User: What surface of the target does this nanobody cover? The target is small ribosomal subunit protein bS18 from Pseudothermotoga lettingae.

Target sequence: MAQQQKKRRKRKVKKCKLCEMKVEYVDYKDLRLLNEFLTDKAKIIPKRVTGNCAKHQRMIKIAIKRARHMALLPFIKL

Starting nanobody: EVQLVESGGGVVQPGGSLRLSCAASGFTVSSYRMHWVRQAPGKGPEWVSSITALLGITLYADSVKGRFTISRDNSKNTLYLQMNSLRPEDTALYYCARTNGPLRYDPGGGLIYDYSSQGTLVTVSS

Computed backbone of the complex, before any changes:
Amino acid sequence: MAQQQKKRRKRKVKKCKLCEMKVEYVDYKDLRLLNEFLTDKAKIIPKRVTGNCAKHQRMIKIAIKRARHMALLPFIKL
Amino acid sequence: EVQLVESGGGVVQPGGSLRLSCAASGFTVSSYRMHWVRQAPGKGPEWVSSITALLGITLYADSVKGRFTISRDNSKNTLYLQMNSLRPEDTALYYCARTNGPLRYDPGGGLIYDYSSQGTLVTVSS
Repeated sequence: MAQQQKKRRKRKVKKCKLCEMKVEYVDYKDLRLLNEFLTDKAKIIPKRVTGNCAKHQRMIKIAIKRARHMALLPFIKL
Repeated sequence: EVQLVESGGGVVQPGGSLRLSCAASGFTVSSYRMHWVRQAPGKGPEWVSSITALLGITLYADSVKGRFTISRDNSKNTLYLQMNSLRPEDTALYYCARTNGPLRYDPGGGLIYDYSSQGTLVTVSS
């Protein structure tokens, strides 16, 4: 009895560097950290590229948007 | 004194591979965002790839995604660019550069960086 090989994809284990560093919150004034997540056009680097877990990616996104609002970081350059 | 010295350029056929190196002295390569930039004859500088300081996040221009890989070896204080599946349009002078944070552009479209190497020529021709 030939079983069709089921395509079972485990999600890749992503090593979220912020989890490894045990980051509990992201301060919007910590520009050295926030700059790690911006492209040269000041866009937020997507989760698939950063390797962040969903929780930390949301924290980074919120902190960057807050820093932009407070004029600490630039908006997207075109 | 801060120095960036690149090597590994040369002539290669389309589809070939090259690995560029950029040896840093006077600073720790993992303390800064590092970049590869290229300049084709008669054209302005074009950003190719970057690696971020703290977390080592890698970024690529669309034209090189999937073909080029930026990396660093902190024990050798050296930045690398592995270039695979080379095309004639990759022919350029390649140099490495250091910045604090994302690469910046001046009002004239030039690149702003702290330090750069002099460059190594990569020629891709059949």

Expert: It covers a patch of helix and loop centred on target Asn35 through Asp40. Binder Thr52 and the backbone of residues 53 to 55 hydrogen-bond to target Glu36. Binder Arg33 bonds to the target backbone, and binder Tyr105 to target Asp40. Binder Leu55, Ile57 and Leu59 cover a largely nonpolar area including target Phe37 and Ile45.

Numbering is sequential along each chain, not an antibody scheme. All structures and binding effects here are computed predictions rather than measurements.

User: With the starting nanobody as the reference, what do the binder mutations Leu54→Pro and Leu59→Phe do?

Expert: Predicted affinity falls sharply. In the reference, the Leu54 backbone bonds to target Glu36 and Leu59 rests against target Ile45; the mutant cannot be placed reliably. Proline lacks a backbone NH and phenylalanine needs more room, so either could be responsible.

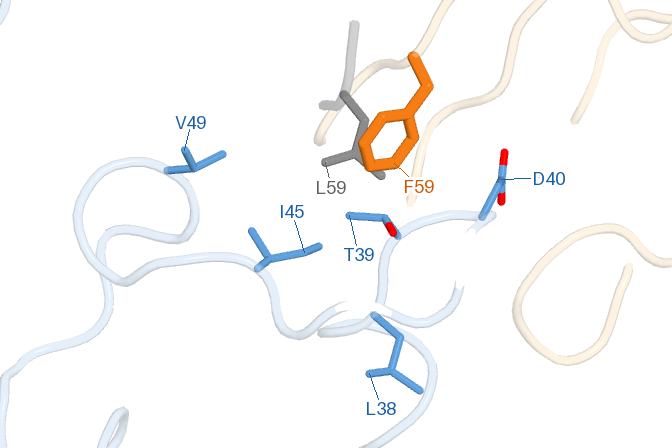
Binder Leu59→Phe near target Leu38, Ile45 and Val49, with the old side chain gray, the new one orange and target residues blue. Here and below, any dashes link polar atoms that lie close in one sampled model; the text follows the consensus of the predictions, so the two can differ.

User: What about Asn100→Asp with Tyr113→Phe?

Expert: The mutant ranks about level with the reference, which stays. Neither position holds a lasting contact with the target before or after.

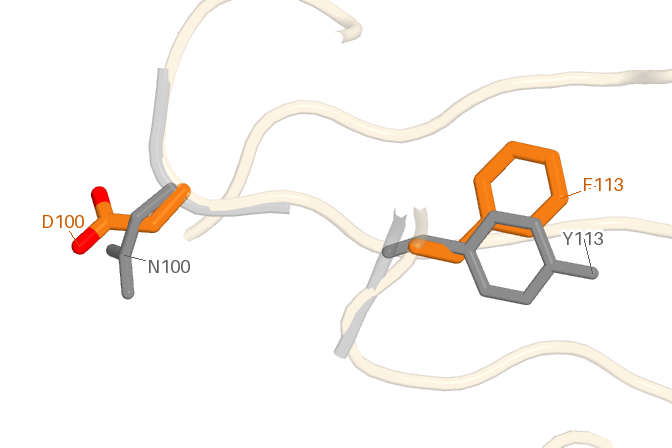
Binder Asn100→Asp and Tyr113→Phe, with no target residue close enough to draw.

User: And Arg33→Glu with Leu54→Tyr?

Expert: It ranks far lower, with no dependable binding geometry. Arg33 normally bonds to the backbone of target Asn35 and Leu38. Glutamate cannot donate such bonds, a plausible cause, although the tyrosine beside target Glu36 may contribute.

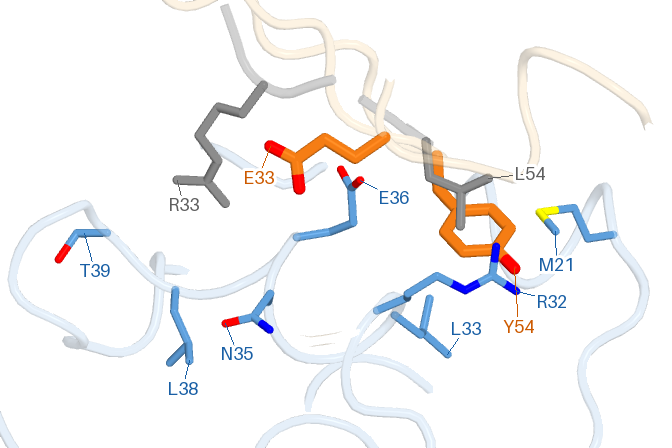
Binder Arg33→Glu and Leu54→Tyr near target Asn35, Glu36 and Leu38.

User: How does Thr52→Glu with Leu103→Asn fare?

Expert: Predicted affinity decreases. Thr52's hydrogen bond to target Glu36 gives way to neighbouring negative charges, which probably repel. Asn103 bonds to target Asn35 and Thr39, where leucine only grazes target Asp40, but the nanobody shifts and its Leu55 and Ile57 lose target Glu36 and Phe37, respectively.

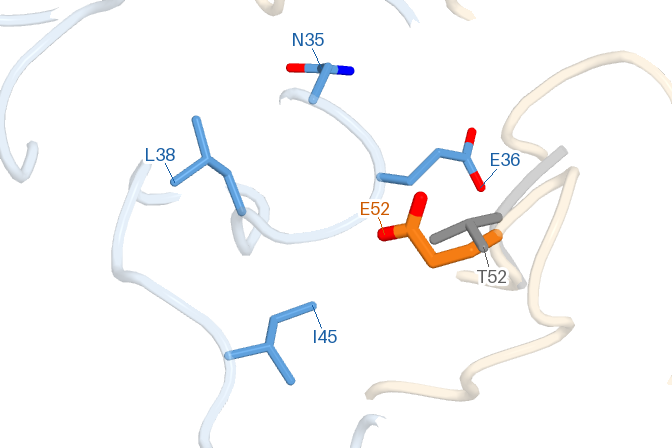
Binder Thr52→Glu near target Asn35, Glu36, Leu38 and Ile45.

User: What happens with Leu54→Tyr and Ile57→Pro?

Expert: This mutant ranks lower, and its placement is uncertain. Leu54 lies against target Glu36, and Ile57 against target Phe37, Ile45 and Thr50. Proline might distort the loop carrying both, but its effect cannot be separated from tyrosine's.

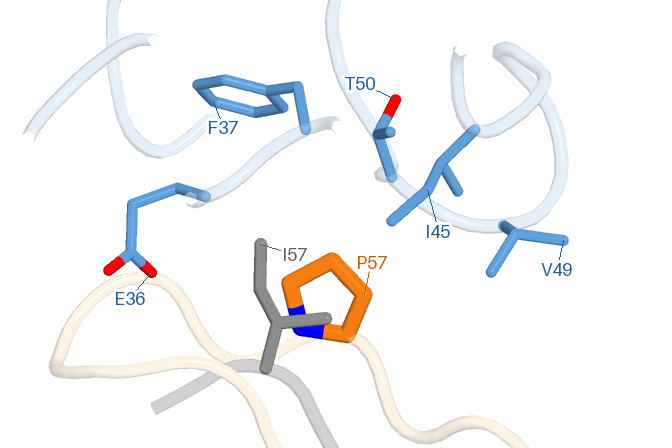
Binder Ile57→Pro near target Phe37, Ile45 and Thr50.

User: And Arg33→Gln with Leu54→His?

Expert: Predicted affinity falls steeply, and no trustworthy complex emerges. Glutamine can donate hydrogen bonds but is shorter than arginine and uncharged, so it may miss the target backbone. Histidine also changes the side chain lying against target Glu36.

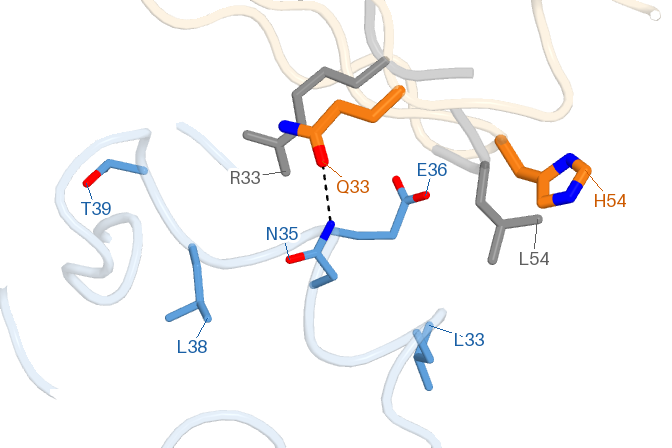
Binder Arg33→Gln and Leu54→His near target Asn35, Glu36 and Leu38.

User: What do Arg33→Val and Ala53→Lys do?

Expert: The pair ranks far lower, without a reliable placement. Valine cannot reproduce arginine's hydrogen bonds, while lysine adds bulk and charge where the binder backbone meets target Glu36. Losing Arg33 is a recurring suspect, though always alongside another mutation.

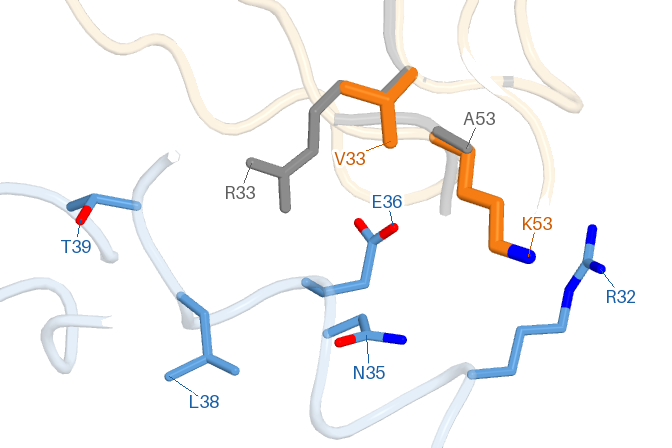
Binder Arg33→Val and Ala53→Lys laid onto the reference pose, near target Arg32, Asn35, Glu36 and Leu38.

User: How about Ala53→Tyr with Ile57→His?

Expert: Predicted affinity is essentially unchanged, so the reference stays. Tyr53 keeps the backbone bond to target Glu36 and adds packing and a hydrogen bond with target Arg32. His57 covers the same target residues as isoleucine. The added contacts bring no evident net benefit.

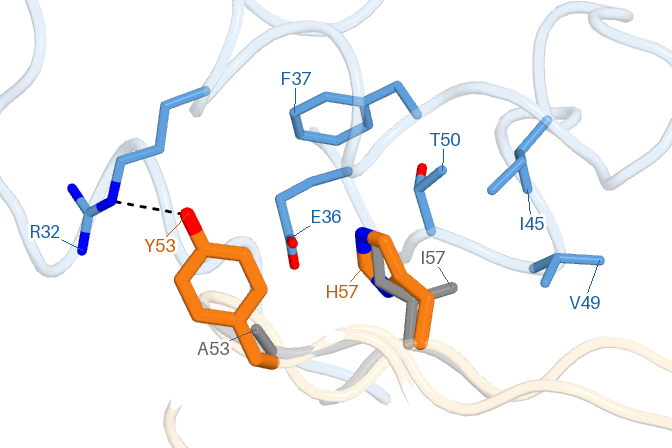
Binder Ala53→Tyr and Ile57→His near target Arg32, Glu36, Phe37 and Ile45.

User: And Ser31→Lys with Thr58→Val?

Expert: The ranking hardly moves. Both sit at the rim, position 31 just brushing target Arg32 and position 58 target Val49, before and after.

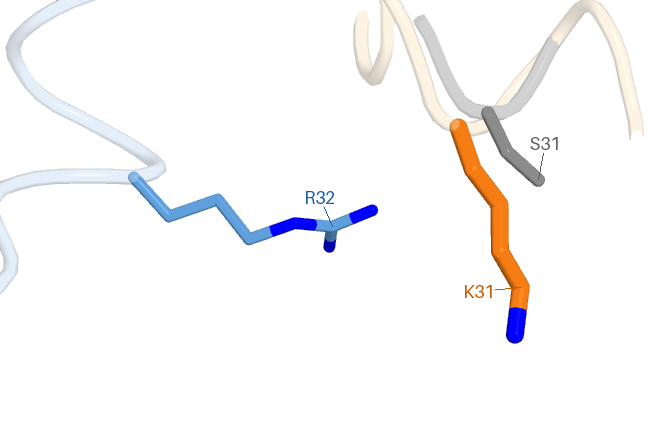
Binder Ser31→Lys near target Arg32.

User: What comes of Leu55→Arg with Leu59→Gly?

Expert: Predicted affinity falls. Arg55 stays against target Lys17 and bonds to the backbone of target Lys15 and Thr50, but gives up leucine's contacts with target Glu36 and Phe37. Gly59 has no side chain to reach target Ile45. The nanobody shifts, and its Thr52 also lets go of target Glu36.

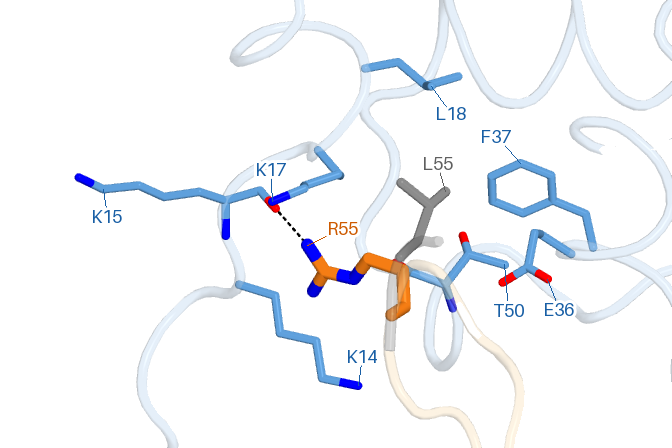
Binder Leu55→Arg near target Lys15, Lys17, Glu36, Phe37 and Thr50.

User: What about Leu54→Arg with Gly110→Glu?

Expert: Predicted affinity rises, and this mutant becomes the reference. Arg54 keeps leucine's backbone bond and packing with target Glu36, while Glu110, like glycine, makes no stable contact. Binder Gly101 gains a bond to target Asn35, and binder Tyr105 to the backbone of target Asp40 and Ala42. A positive charge near target Glu36 may help, but no salt bridge appears and neither mutation is isolated.

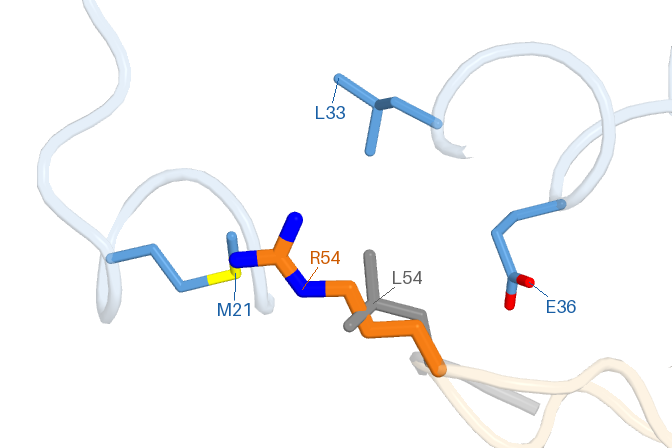
Binder Leu54→Arg near target Met21, Leu33 and Glu36.

User: On that reference, what do Thr52→Lys and Ile57→Met do?

Expert: The mutant ranks far lower and has no convincing docked position. Lysine might seem to suit target Glu36, but may be too long for the space where threonine bonds. Methionine could also fit target Phe37 and Thr50 less well than branched isoleucine.

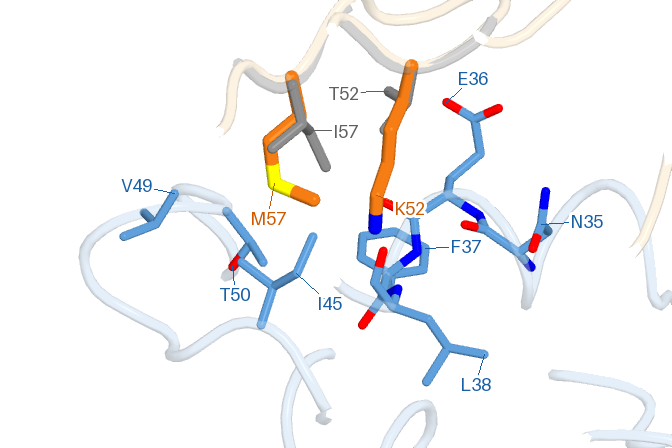
Binder Thr52→Lys and Ile57→Met laid onto the reference pose, near target Glu36, Phe37 and Thr50.

User: And Leu59→Tyr with Pro102→Ala?

Expert: There is a large decrease in predicted affinity, and the binding geometry is unresolved. Tyrosine may crowd target Ile45 where leucine fits. Pro102 only skims target Leu31, Asn35, Leu72 and Leu73, but replacing it could loosen its loop.

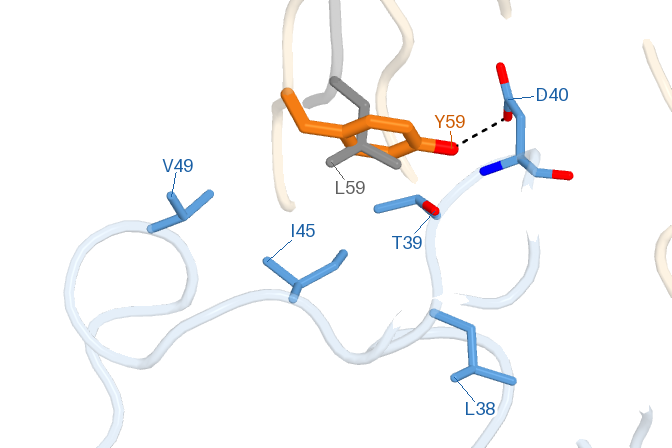
Binder Leu59→Tyr near target Leu38, Ile45 and Val49.

User: How does Arg54→His with Leu103→Tyr compare?

Expert: It ranks lower. His54 retains the backbone bond to target Glu36 but loses the packing, and Tyr103 loses leucine's contact with target Asp40. The recently gained bonds to target Asn35 and Ala42 also disappear. Either mutation could account for the decline.

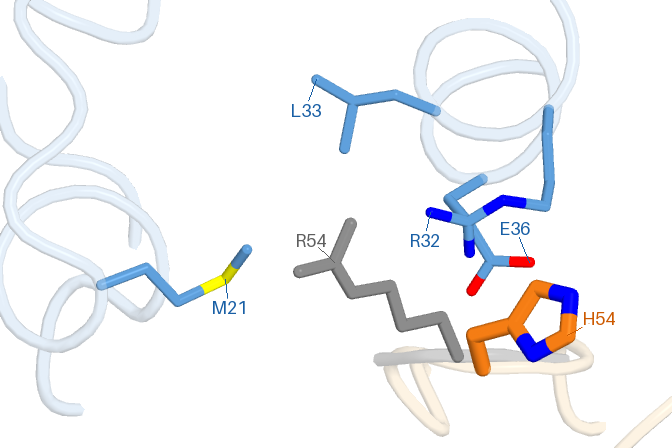
Binder Arg54→His near target Met21, Arg32, Leu33 and Glu36.

User: What about Ile57→Thr with Leu59→Lys?

Expert: Predicted affinity decreases greatly, leaving the complex poorly defined. Two hydrophobic side chains covering target Phe37, Ile45 and Thr50 become polar or charged, which probably suits that surface badly.

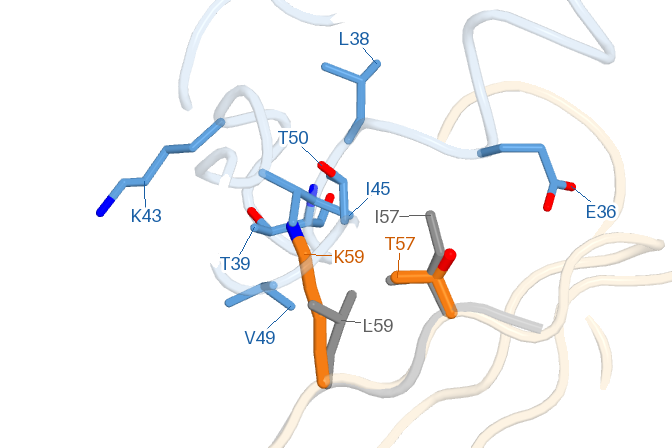
Binder Ile57→Thr and Leu59→Lys laid onto the reference pose, near target Ile45, Val49 and Thr50.

User: And Asn100→Asp with Pro102→Ile?

Expert: Predicted affinity increases greatly, and both mutations join the reference. Ile102 settles against target Leu31 and Arg32, where proline makes only glancing contacts, and Asp100 now just reaches target Arg32. The backbone bond to target Asn35 moves from binder Gly101 to Leu103, and binder Glu110 forms a salt bridge with target Lys41.

Asn100→Asp appears earlier in a neutral pair, which suggests isoleucine's packing matters more, but the different background leaves that unproven.

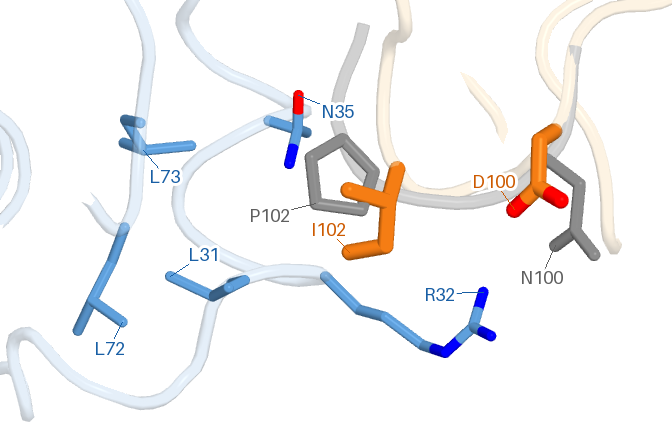
Binder Asn100→Asp and Pro102→Ile near target Leu31, Arg32 and Asn35.

User: What happens with Leu59→Thr and Tyr105→Arg?

Expert: This mutant ranks far lower. Thr59 scarcely reaches target Ile45. Arg105 keeps the bond to the backbone of target Asp40 but loses tyrosine's packing against target Asp40, Pro74 and Lys77. Lost packing at either site is a likely cause.

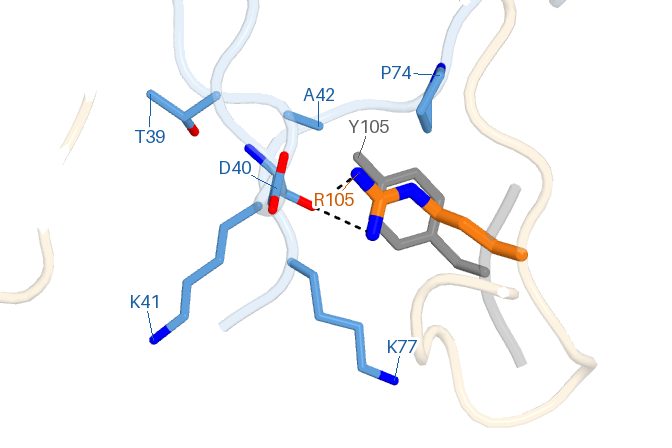
Binder Tyr105→Arg near target Asp40, Pro74 and Lys77.

User: And Thr52→Tyr with Leu111→Tyr?

Expert: Predicted affinity falls a long way. Tyr52 lies against target Glu36, Leu38 and Ile45 and bonds to the target's Leu38 backbone, but threonine's bond to target Glu36 is gone. Binder Leu55 loses that glutamate too, and binder Tyr105 its bond to target Asp40. Position 111 touches target Asp40 either way, so disruption around the glutamate seems the likelier explanation.

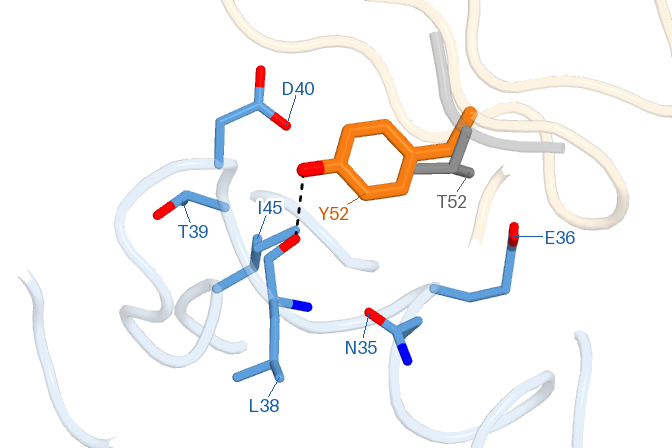
Binder Thr52→Tyr near target Glu36, Leu38 and Ile45.

User: Which design ranks highest overall?

Expert: The one carrying Leu54→Arg, Asn100→Asp, Pro102→Ile and Gly110→Glu. It ranks far higher than the start, and its interface is predicted with confidence.

Final nanobody: EVQLVESGGGVVQPGGSLRLSCAASGFTVSSYRMHWVRQAPGKGPEWVSSITARLGITLYADSVKGRFTISRDNSKNTLYLQMNSLRPEDTALYYCARTDGILRYDPGGELIYDYSSQGTLVTVSS

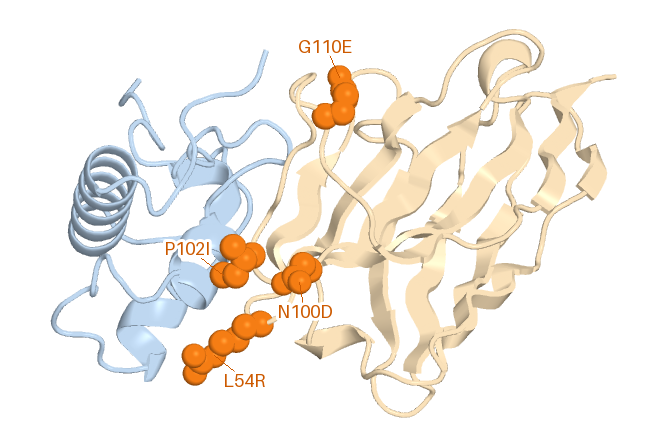
The final complex, with the target pale blue, the binder pale orange and side chains that differ from the start as orange spheres.

User: What does this target want from a binder?

Expert: The predictions favor a hydrogen-bond network around target Glu36, supplied by small, polar Thr52 and the backbone of binder residues 53 to 55, with arginine at 54. They also favor binder Arg33, which bonds to the backbone of target Asn35 and Leu38 and, in the final design, pairs with target Asp40. Binder Trp47 and Ser50 bond to that aspartate too.

Around this polar centre, they favor aliphatic binder residues: Leu55, Ile57 and Leu59 over target Phe37 and Ile45, and Ile102 against target Leu31 and Arg32. Aromatic binder Tyr105 covers target Asp40, Pro74 and Lys77, and acidic binder Glu110 complements target Lys41.

They argue against replacing binder Arg33 or Leu59, putting long or bulky side chains at 52, introducing proline at 54 or 57, or removing the ring at 105. New contacts do not compensate in mutants that disrupt the network around target Glu36. Because the mutations come in pairs, each single-position preference remains an inference.